The target is A-type ATP synthase subunit F from a Candidatus Bathyarchaeota archaeon.

Target sequence: MARIAVIADRDTAVYFRLAGIKDSYSVKDSQEAERKLIEISQNTEIAVIIIAERLAEEIQHVITKISEKRLYPLIISVPDKHGPIPRKIDPIAELIKRTVGVEIKVE

Starting binder: QFPYLKRILDLAKMFLDKANEGGGSPKTKKEIRLMAKLFQLLQSFLRARHDKEEAKETLEKIEKFKDDFEKDEKLKKFFDAIIDLVEDLLKQQ

Folding the sequences together gives this model.
Amino acid sequence: MARIAVIADRDTAVYFRLAGIKDSYSVKDSQEAERKLIEISQNTEIAVIIIAERLAEEIQHVITKISEKRLYPLIISVPDKHGPIPRKIDPIAELIKRTVGVEIKVE
Amino acid sequence: QFPYLKRILDLAKMFLDKANEGGGSPKTKKEIRLMAKLFQLLQSFLRARHDKEEAKETLEKIEKFKDDFEKDEKLKKFFDAIIDLVEDLLKQQ
């Protein structure tokens, strides 16, 4: 039987565990998330991986590589307990983009 | 907690149910690919929702799949649930 796994902060992982997801893993940062993602992506019983949005943003390149190889696992992101990222563009968002080397003219 | 986590979990369960139906038939594999592509568009929407114009473009891409999901009751339920979630997220402040 195919299963769902979760990789997230503690509170989000607990929510999914209480919702019945046995393979719900709490990780502290994106490095742990990447290691866990690679590990469970090799488990053929896991067809869906839900990952916290904050973690996914920092390892999108890994998510893309796993997803382009085959249909399973499907990897999707969800907002964590801090809610969605603000909807408007602001100077703080620009600073974050500079850290990843992407330049976008905001006008 | 993000109030739509249950809805995303329900979508994931719909995908899982389709994957577990598998007999390996070409029809079933096509349906799974369609669902996976729509889920990927939902993920793109979730990443882009802070930019209204990018989010709208992603919604338009999702809407172009409507006809592909109309023929089967499970596919239609999945598509409708994704559209409902996207629309609710667009209305949220």

All structures and effects described here come from computation, not from experiment.

Introducing phenylalanine 39 to methionine and glutamine 40 to lysine into the binder raises its predicted affinity. In helix 2, Met39 retains the old ring's contacts with target Leu74 and Ile76, while Lys40 rests against Leu74, which glutamine only grazed. Lysine's longer hydrocarbon stem may cover that leucine better, though either replacement could be responsible. This mutant becomes the running best.

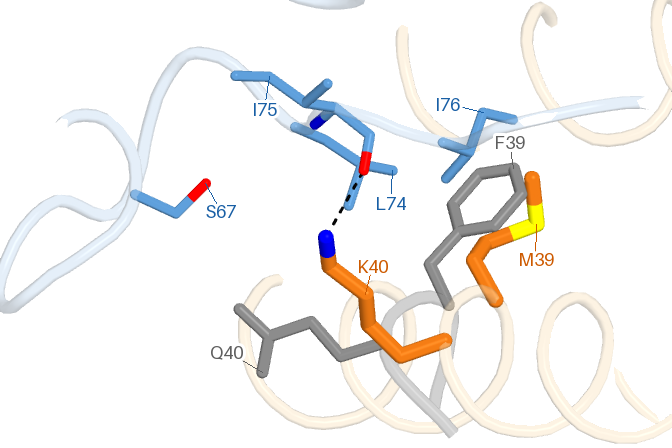
Phenylalanine 39 to methionine and glutamine 40 to lysine, with old side chains gray, new ones orange, and target Ser67, Leu74, Ile75 and Ile76 blue. These views use one predicted model apiece and draw its polar contacts as dashes; the text goes by what most predictions agree on, which may be fewer bonds.

With leucine 5 to lysine and serine 44 to leucine, predicted binding improves on the running best. In helix 1, Lys5 keeps leucine's contacts with target Tyr15, Phe16 and Val78 and adds Thr12. In helix 2, Leu44 finds a plausible hydrophobic partner in target Ile96, where serine had none. The binder shifts, bringing its Ile8 onto target Ile50 and Ile76. Both replacements are carried forward.

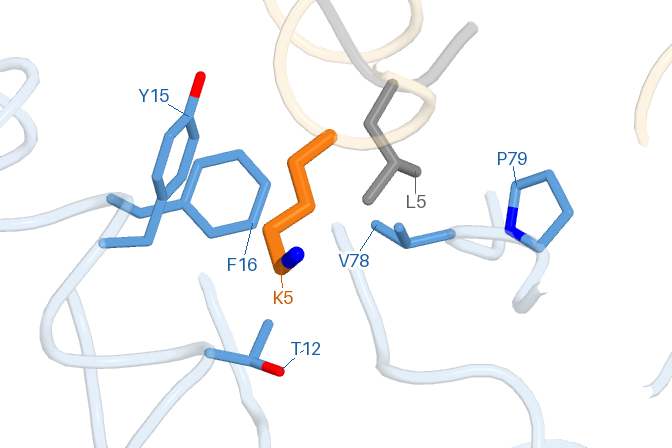
Leucine 5 to lysine, beside target Thr12, Tyr15, Phe16 and Val78.

Changing leucine 9 to isoleucine and asparagine 20 to isoleucine leaves a much weaker predicted binder. In helix 1, Ile9 holds target Phe16 but loses Ile21, and the nonpolar Ile20 cannot reproduce asparagine's hydrogen bond to the backbone of target Ala2. Either loss could matter, and neither replacement is kept.

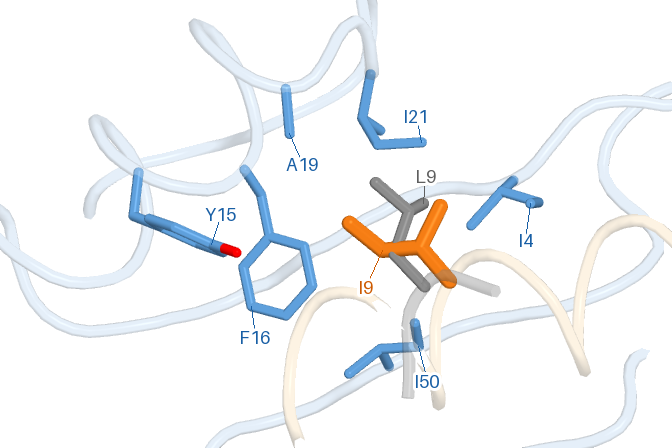
Leucine 9 to isoleucine, near target Phe16 and Ile21.

Asparagine 20 to tryptophan with histidine 50 to aspartate seems to hurt modelled binding badly. The hydrogen bond to target Ala2 disappears again, and the binder's loop residue 50 lets go of target Pro84 and Pro86. A small, charged aspartate is probably a poor substitute for a ring lying against prolines. The running best stands.

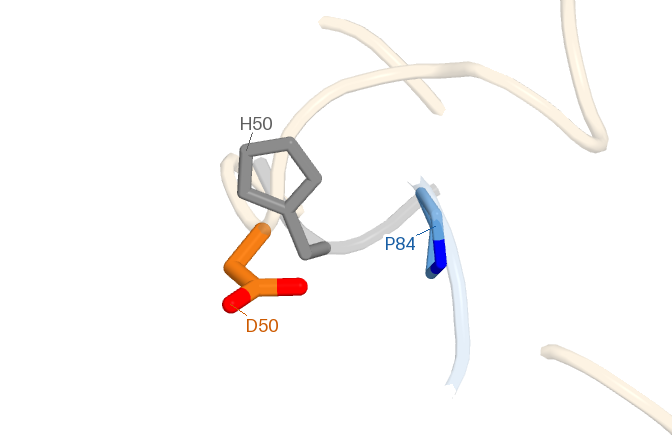
Histidine 50 to aspartate near target Pro84, with the old binder overlaid on the new pose.

Following alanine 36 to isoleucine and arginine 47 to glutamine, the complex shows essentially unchanged predicted binding. In helix 2, Ile36 adds target Tyr72 to alanine's contacts with Leu71 and Leu74. Gln47 gives up a hydrogen bond to target Gln60 and a salt bridge to Asp90. Gain and loss may cancel, or both may be minor. Neither replacement is adopted.

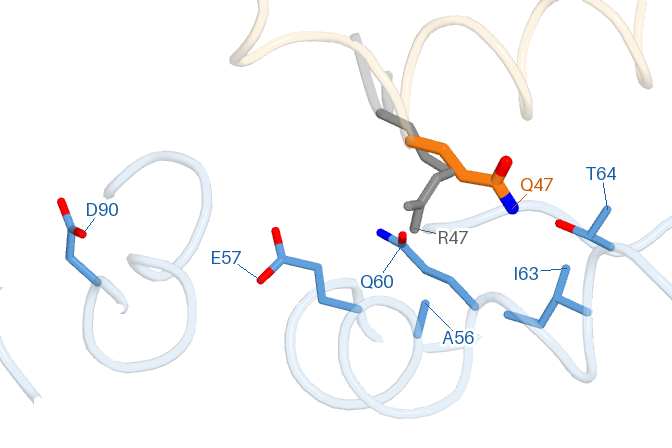
Arginine 47 to glutamine, near target Gln60, Thr64 and Asp90.

Leucine 42 to phenylalanine with arginine 47 to serine is predicted to leave binding about the same. In helix 2, Phe42 loses leucine's contact with target Ile76 and merely brushes Ser77, while Ser47 forfeits arginine's polar links. This second tolerated loss suggests that those links contribute little. The running best is unchanged.

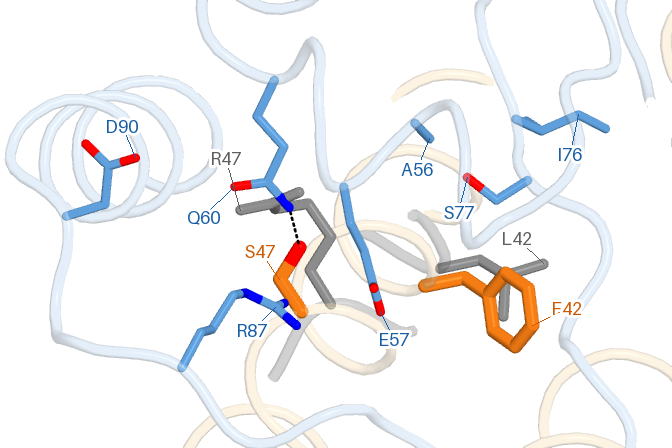
Arginine 47 to serine and leucine 42 to phenylalanine, with target Gln60, Ile76, Ser77 and Asp90.

Introducing glutamine 1 to aspartate and glutamate 54 to isoleucine sharply lowers predicted affinity. Binder Gln1 hardly reached target Lys81, but Glu54 in helix 3 formed a salt bridge with target Arg87. Neither new residue holds a contact, and the binder shifts. The lost charge pair is a plausible cause, and the mutant is dropped.

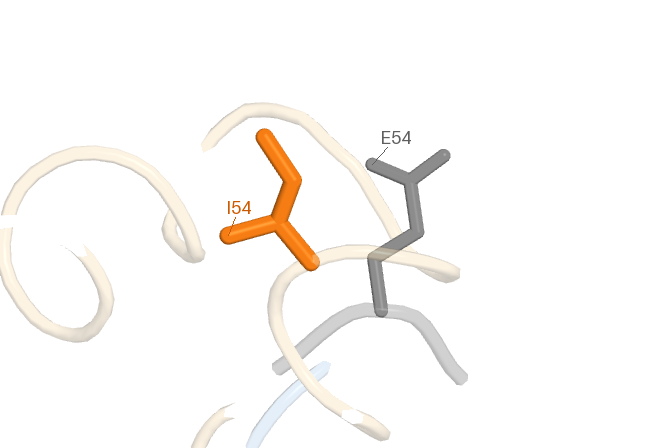
Glutamate 54 to isoleucine, with the old binder overlaid on the new pose.

With alanine 12 to glutamate and leucine 16 to isoleucine, predicted binding deteriorates greatly, and the binder can no longer be placed reliably. In helix 1, Ala12 sat against target Ile4 and Val48, and Leu16 against target Ala2, Arg3 and Ile4. Burying a larger, charged side chain in alanine's nonpolar niche is probably costly. Both replacements are discarded.

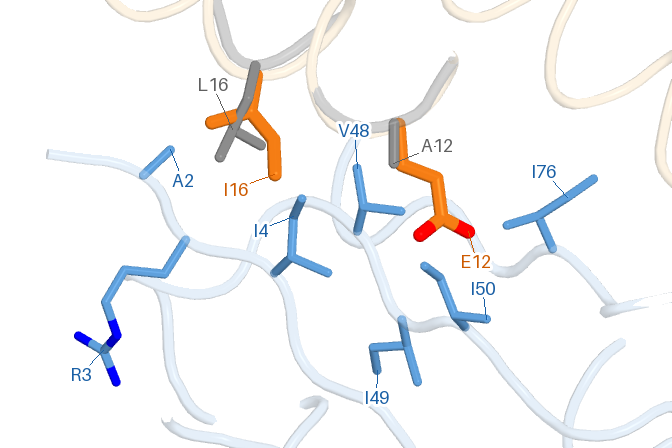
Leucine 16 to isoleucine and alanine 12 to glutamate, overlaid on the earlier pose beside target Ala2, Ile4 and Val48.

Changing leucine 16 to alanine and leucine 46 to arginine leaves a weaker predicted binder. The short Ala16 keeps only target Ala2. In helix 2, Arg46 trades packing against target Ile76 and Ser77 for contact with Pro84 and a salt bridge to Glu53, and the pose moves. The new charge pair apparently cannot repay the lost packing, so the running best stays.

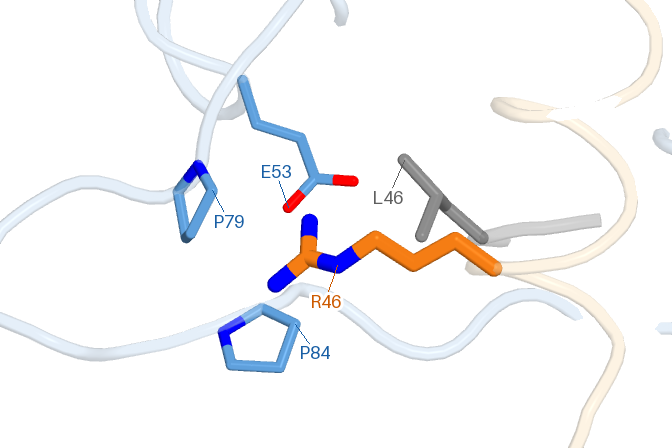
Leucine 46 to arginine near target Glu53, Pro79 and Pro84, with the old binder overlaid on the new pose.

Arginine 47 to glutamine with arginine 49 to phenylalanine seems to damage computed binding severely, leaving no trustworthy bound arrangement. Gln47 was tolerated earlier, so suspicion falls on position 49 of helix 2. Arginine there touched target Pro84 and formed a salt bridge with Glu53, a pairing that phenylalanine cannot make. The mutant is set aside.

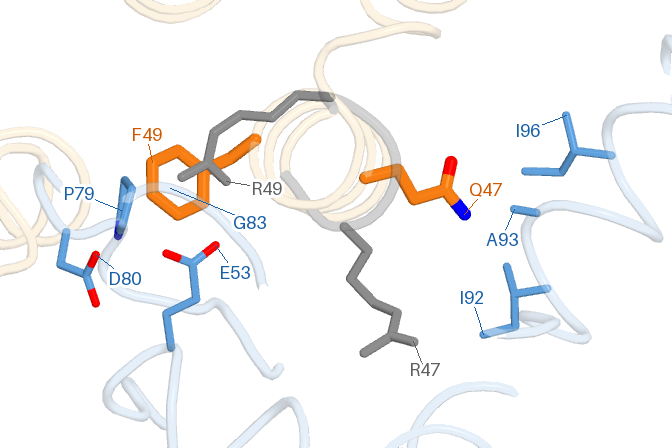
Arginine 47 to glutamine and arginine 49 to phenylalanine, overlaid on the earlier pose with target Glu53, Pro79 and Ile92.

Following aspartate 51 to glycine and leucine 89 to isoleucine, predicted binding is greatly impaired. Binder residue 51 has no lasting target contact in either form, although glycine might loosen its loop. In helix 4, Ile89 loses leucine's contact with target Pro79, perhaps because it branches differently, and the binder shifts. Neither replacement is kept.

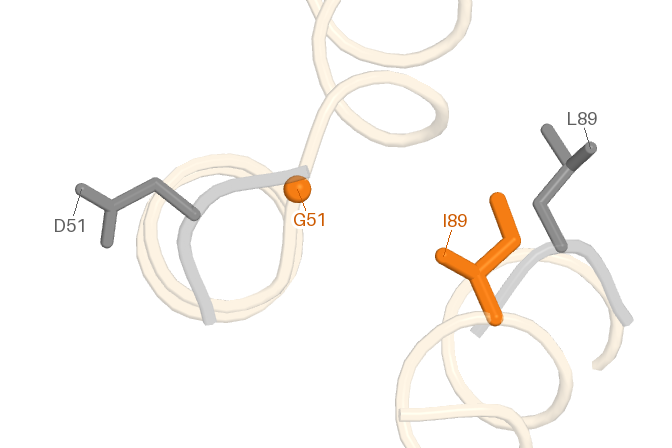
Leucine 89 to isoleucine and aspartate 51 to glycine, with the old binder overlaid on the new pose.

Phenylalanine 2 to tyrosine with alanine 19 to valine is predicted to strengthen binding. Phe2, in the binder's N-terminal loop, had no stable partner. Tyr2 nestles among target Thr12, Ala52, Glu53, Val78, Pro79 and Asp80 and hydrogen-bonds to the backbone of Arg54, presumably through its added hydroxyl. Binder Gln1 also gains hydrogen bonds to target Asp80 and Lys81. Position 19 in helix 1 remains marginal, so tyrosine is the likelier contributor. Both replacements enter the running best.

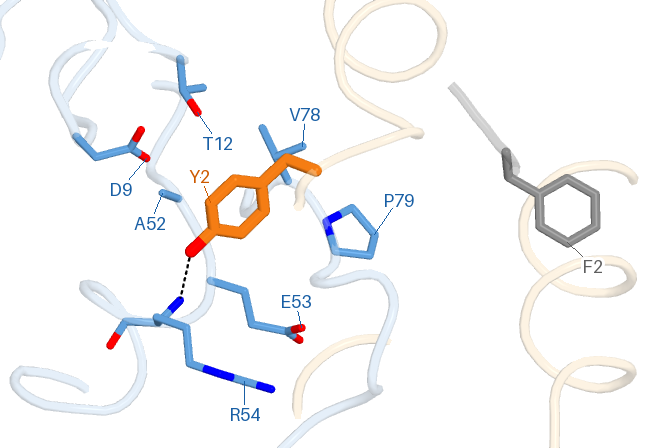
Phenylalanine 2 to tyrosine among target Thr12, Ala52, Glu53 and Arg54, with the old binder overlaid on the new pose.

Introducing phenylalanine 15 to tryptophan and arginine 49 to asparagine greatly lowers predicted affinity. In helix 1, Trp15 adds target Ala47 and Leu71 to the contacts with Val48, Tyr72 and Leu74, but binder Asn49 loses the salt bridge to target Glu53. The binder shifts and its Gln1 hydrogen bonds break. Extra bulk or lost charge could be to blame, and the mutant is dropped.

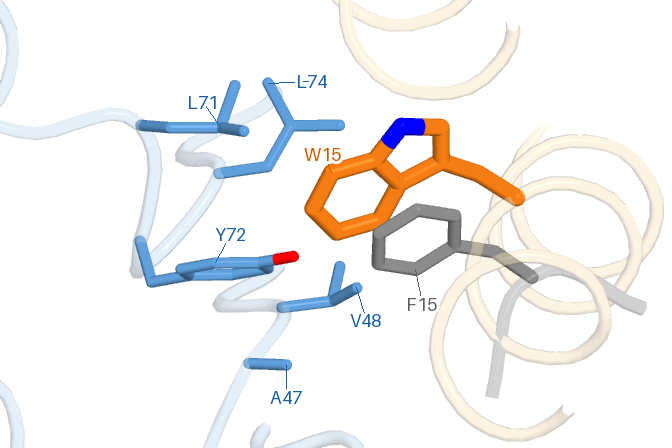
Phenylalanine 15 to tryptophan, beside target Val48, Tyr72 and Leu74.

With alanine 12 to leucine and glutamine 43 to leucine, modelled binding falls far below the running best, and no dependable pose emerges. Gln43 in helix 2 only skimmed the target, whereas binder Ala12 fitted against target Ile4 and Val48. Mutants with glutamate and leucine at position 12 have now both fared badly, suggesting a lack of room. Neither replacement is adopted.

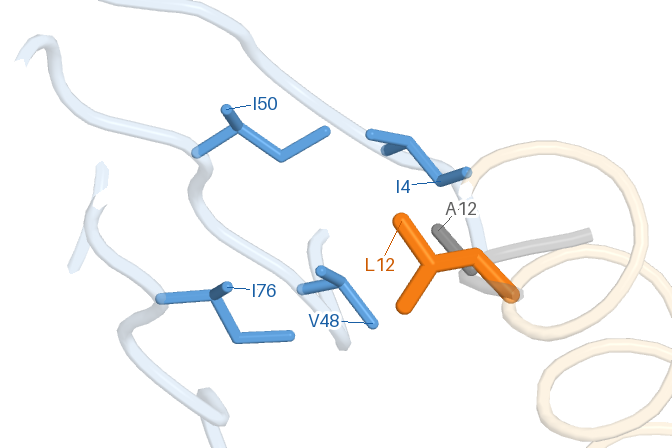
Alanine 12 to leucine, facing target Ile4, Val48, Ile50 and Ile76.

Changing lysine 5 to tyrosine and leucine 46 to tyrosine leaves a binder expected to be weaker. Binder Tyr5 gains hydrogen bonds to target Thr12 and the Pro79 backbone, but binder Tyr2 loses Thr12, so the rings may compete for space. Binder Tyr46, like arginine before it, abandons target Ile76 and Ser77. The running best stands.

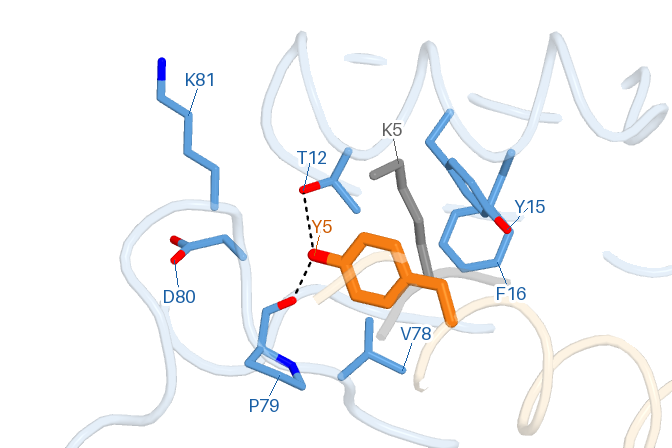
Lysine 5 to tyrosine, near target Thr12, Tyr15, Phe16 and Pro79.

Arginine 33 to lysine with arginine 47 to lysine seems to hurt predicted binding severely. In helix 2, position 33 loses a faint contact with target Leu71, and position 47 moves from target Gln60 and Thr64 to Ile104. The binder shifts and loses N-terminal contacts. Since charge is conserved and Arg47 was dispensable earlier, the local contacts do not explain so large a drop. Both arginines stay.

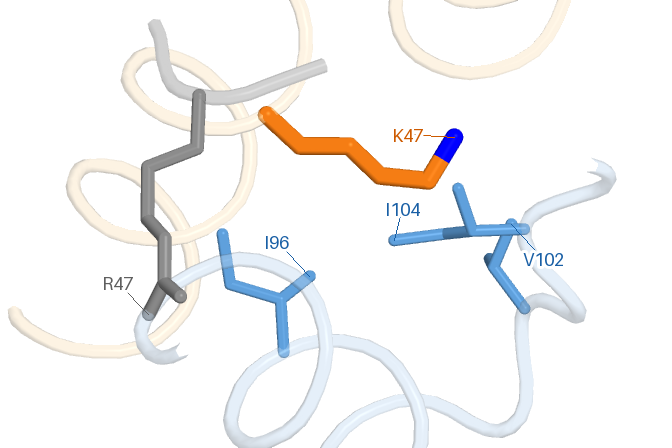
Arginine 47 to lysine near target Ile96, Val102 and Ile104, with the old binder overlaid on the new pose.

Following lysine 37 to methionine and phenylalanine 65 to tyrosine, computed binding is about the same. Position 37 in helix 2 releases target Ile104, and position 65 in helix 3 loses a glancing contact with target Val100. Both contacts appear peripheral, and the running best is retained.

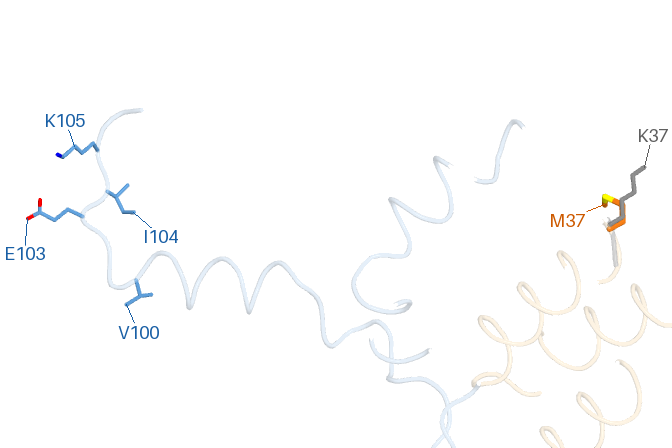
Lysine 37 to methionine, near target Val100, Glu103 and Ile104.

Leucine 89 to lysine with glutamine 92 to asparagine is predicted to weaken binding greatly. Near the binder's C-terminus, Lys89 loses target Pro79, and Asn92 loses a light touch on target Lys81. The hydrogen bonds of binder Gln1 also vanish. Together with the isoleucine mutant, this suggests that leucine's fit against the proline matters. Neither replacement is kept.

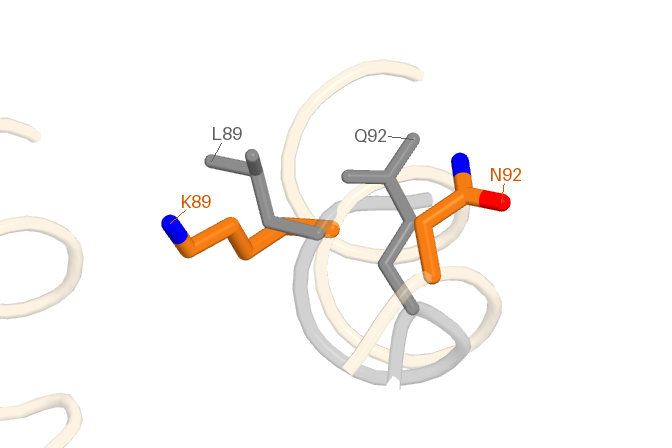
Glutamine 92 to asparagine and leucine 89 to lysine, with the old binder overlaid on the new pose.

The best design overall carries Tyr2, Lys5, Val19, Met39, Lys40 and Leu44. Its interface is modelled confidently, and it is predicted to bind far better than the starting binder.

Final binder: QYPYKKRILDLAKMFLDKVNEGGGSPKTKKEIRLMAKLMKLLQLFLRARHDKEEAKETLEKIEKFKDDFEKDEKLKKFFDAIIDLVEDLLKQQ

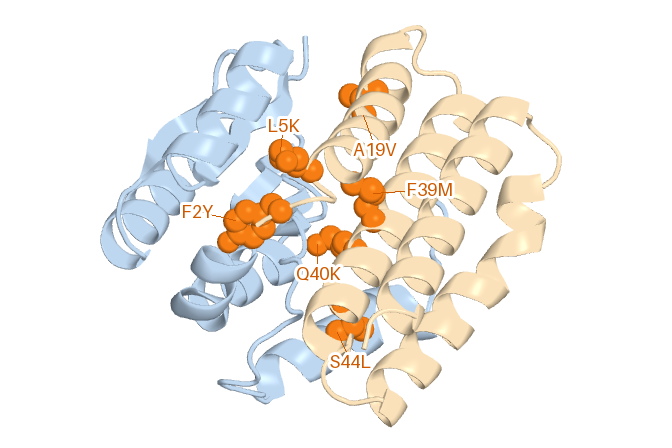
The final complex, with the target pale blue, the binder pale orange and side chains that differ from the start as orange spheres.

The predictions favor a binder that covers the target's hydrophobic strands, around Ile4, Val48, Ile50, Leu74 and Ile76, with closely fitting nonpolar side chains. Binder Ile8, a small Ala12, Phe15 and Leu16 do this from helix 1, and Met39 and Leu46 from helix 2, flanked by Lys5, Leu9, Lys40 and Leu44. Around this core, they favor binder Tyr2 and Asn20 for hydrogen bonds to the target backbone, Arg49 for pairing with target Glu53, and His50 and Leu89 for contact with target prolines. Because replacements came in pairs, these individual roles remain inferences.

The predictions argue against enlarging binder position 12, exchanging the leucines at 16, 46 and 89, or removing the polar groups at 20, 49 and 54. They also disfavor adding contacts at the expense of the binder's N-terminal hold on target Thr12, Asp80 and Lys81.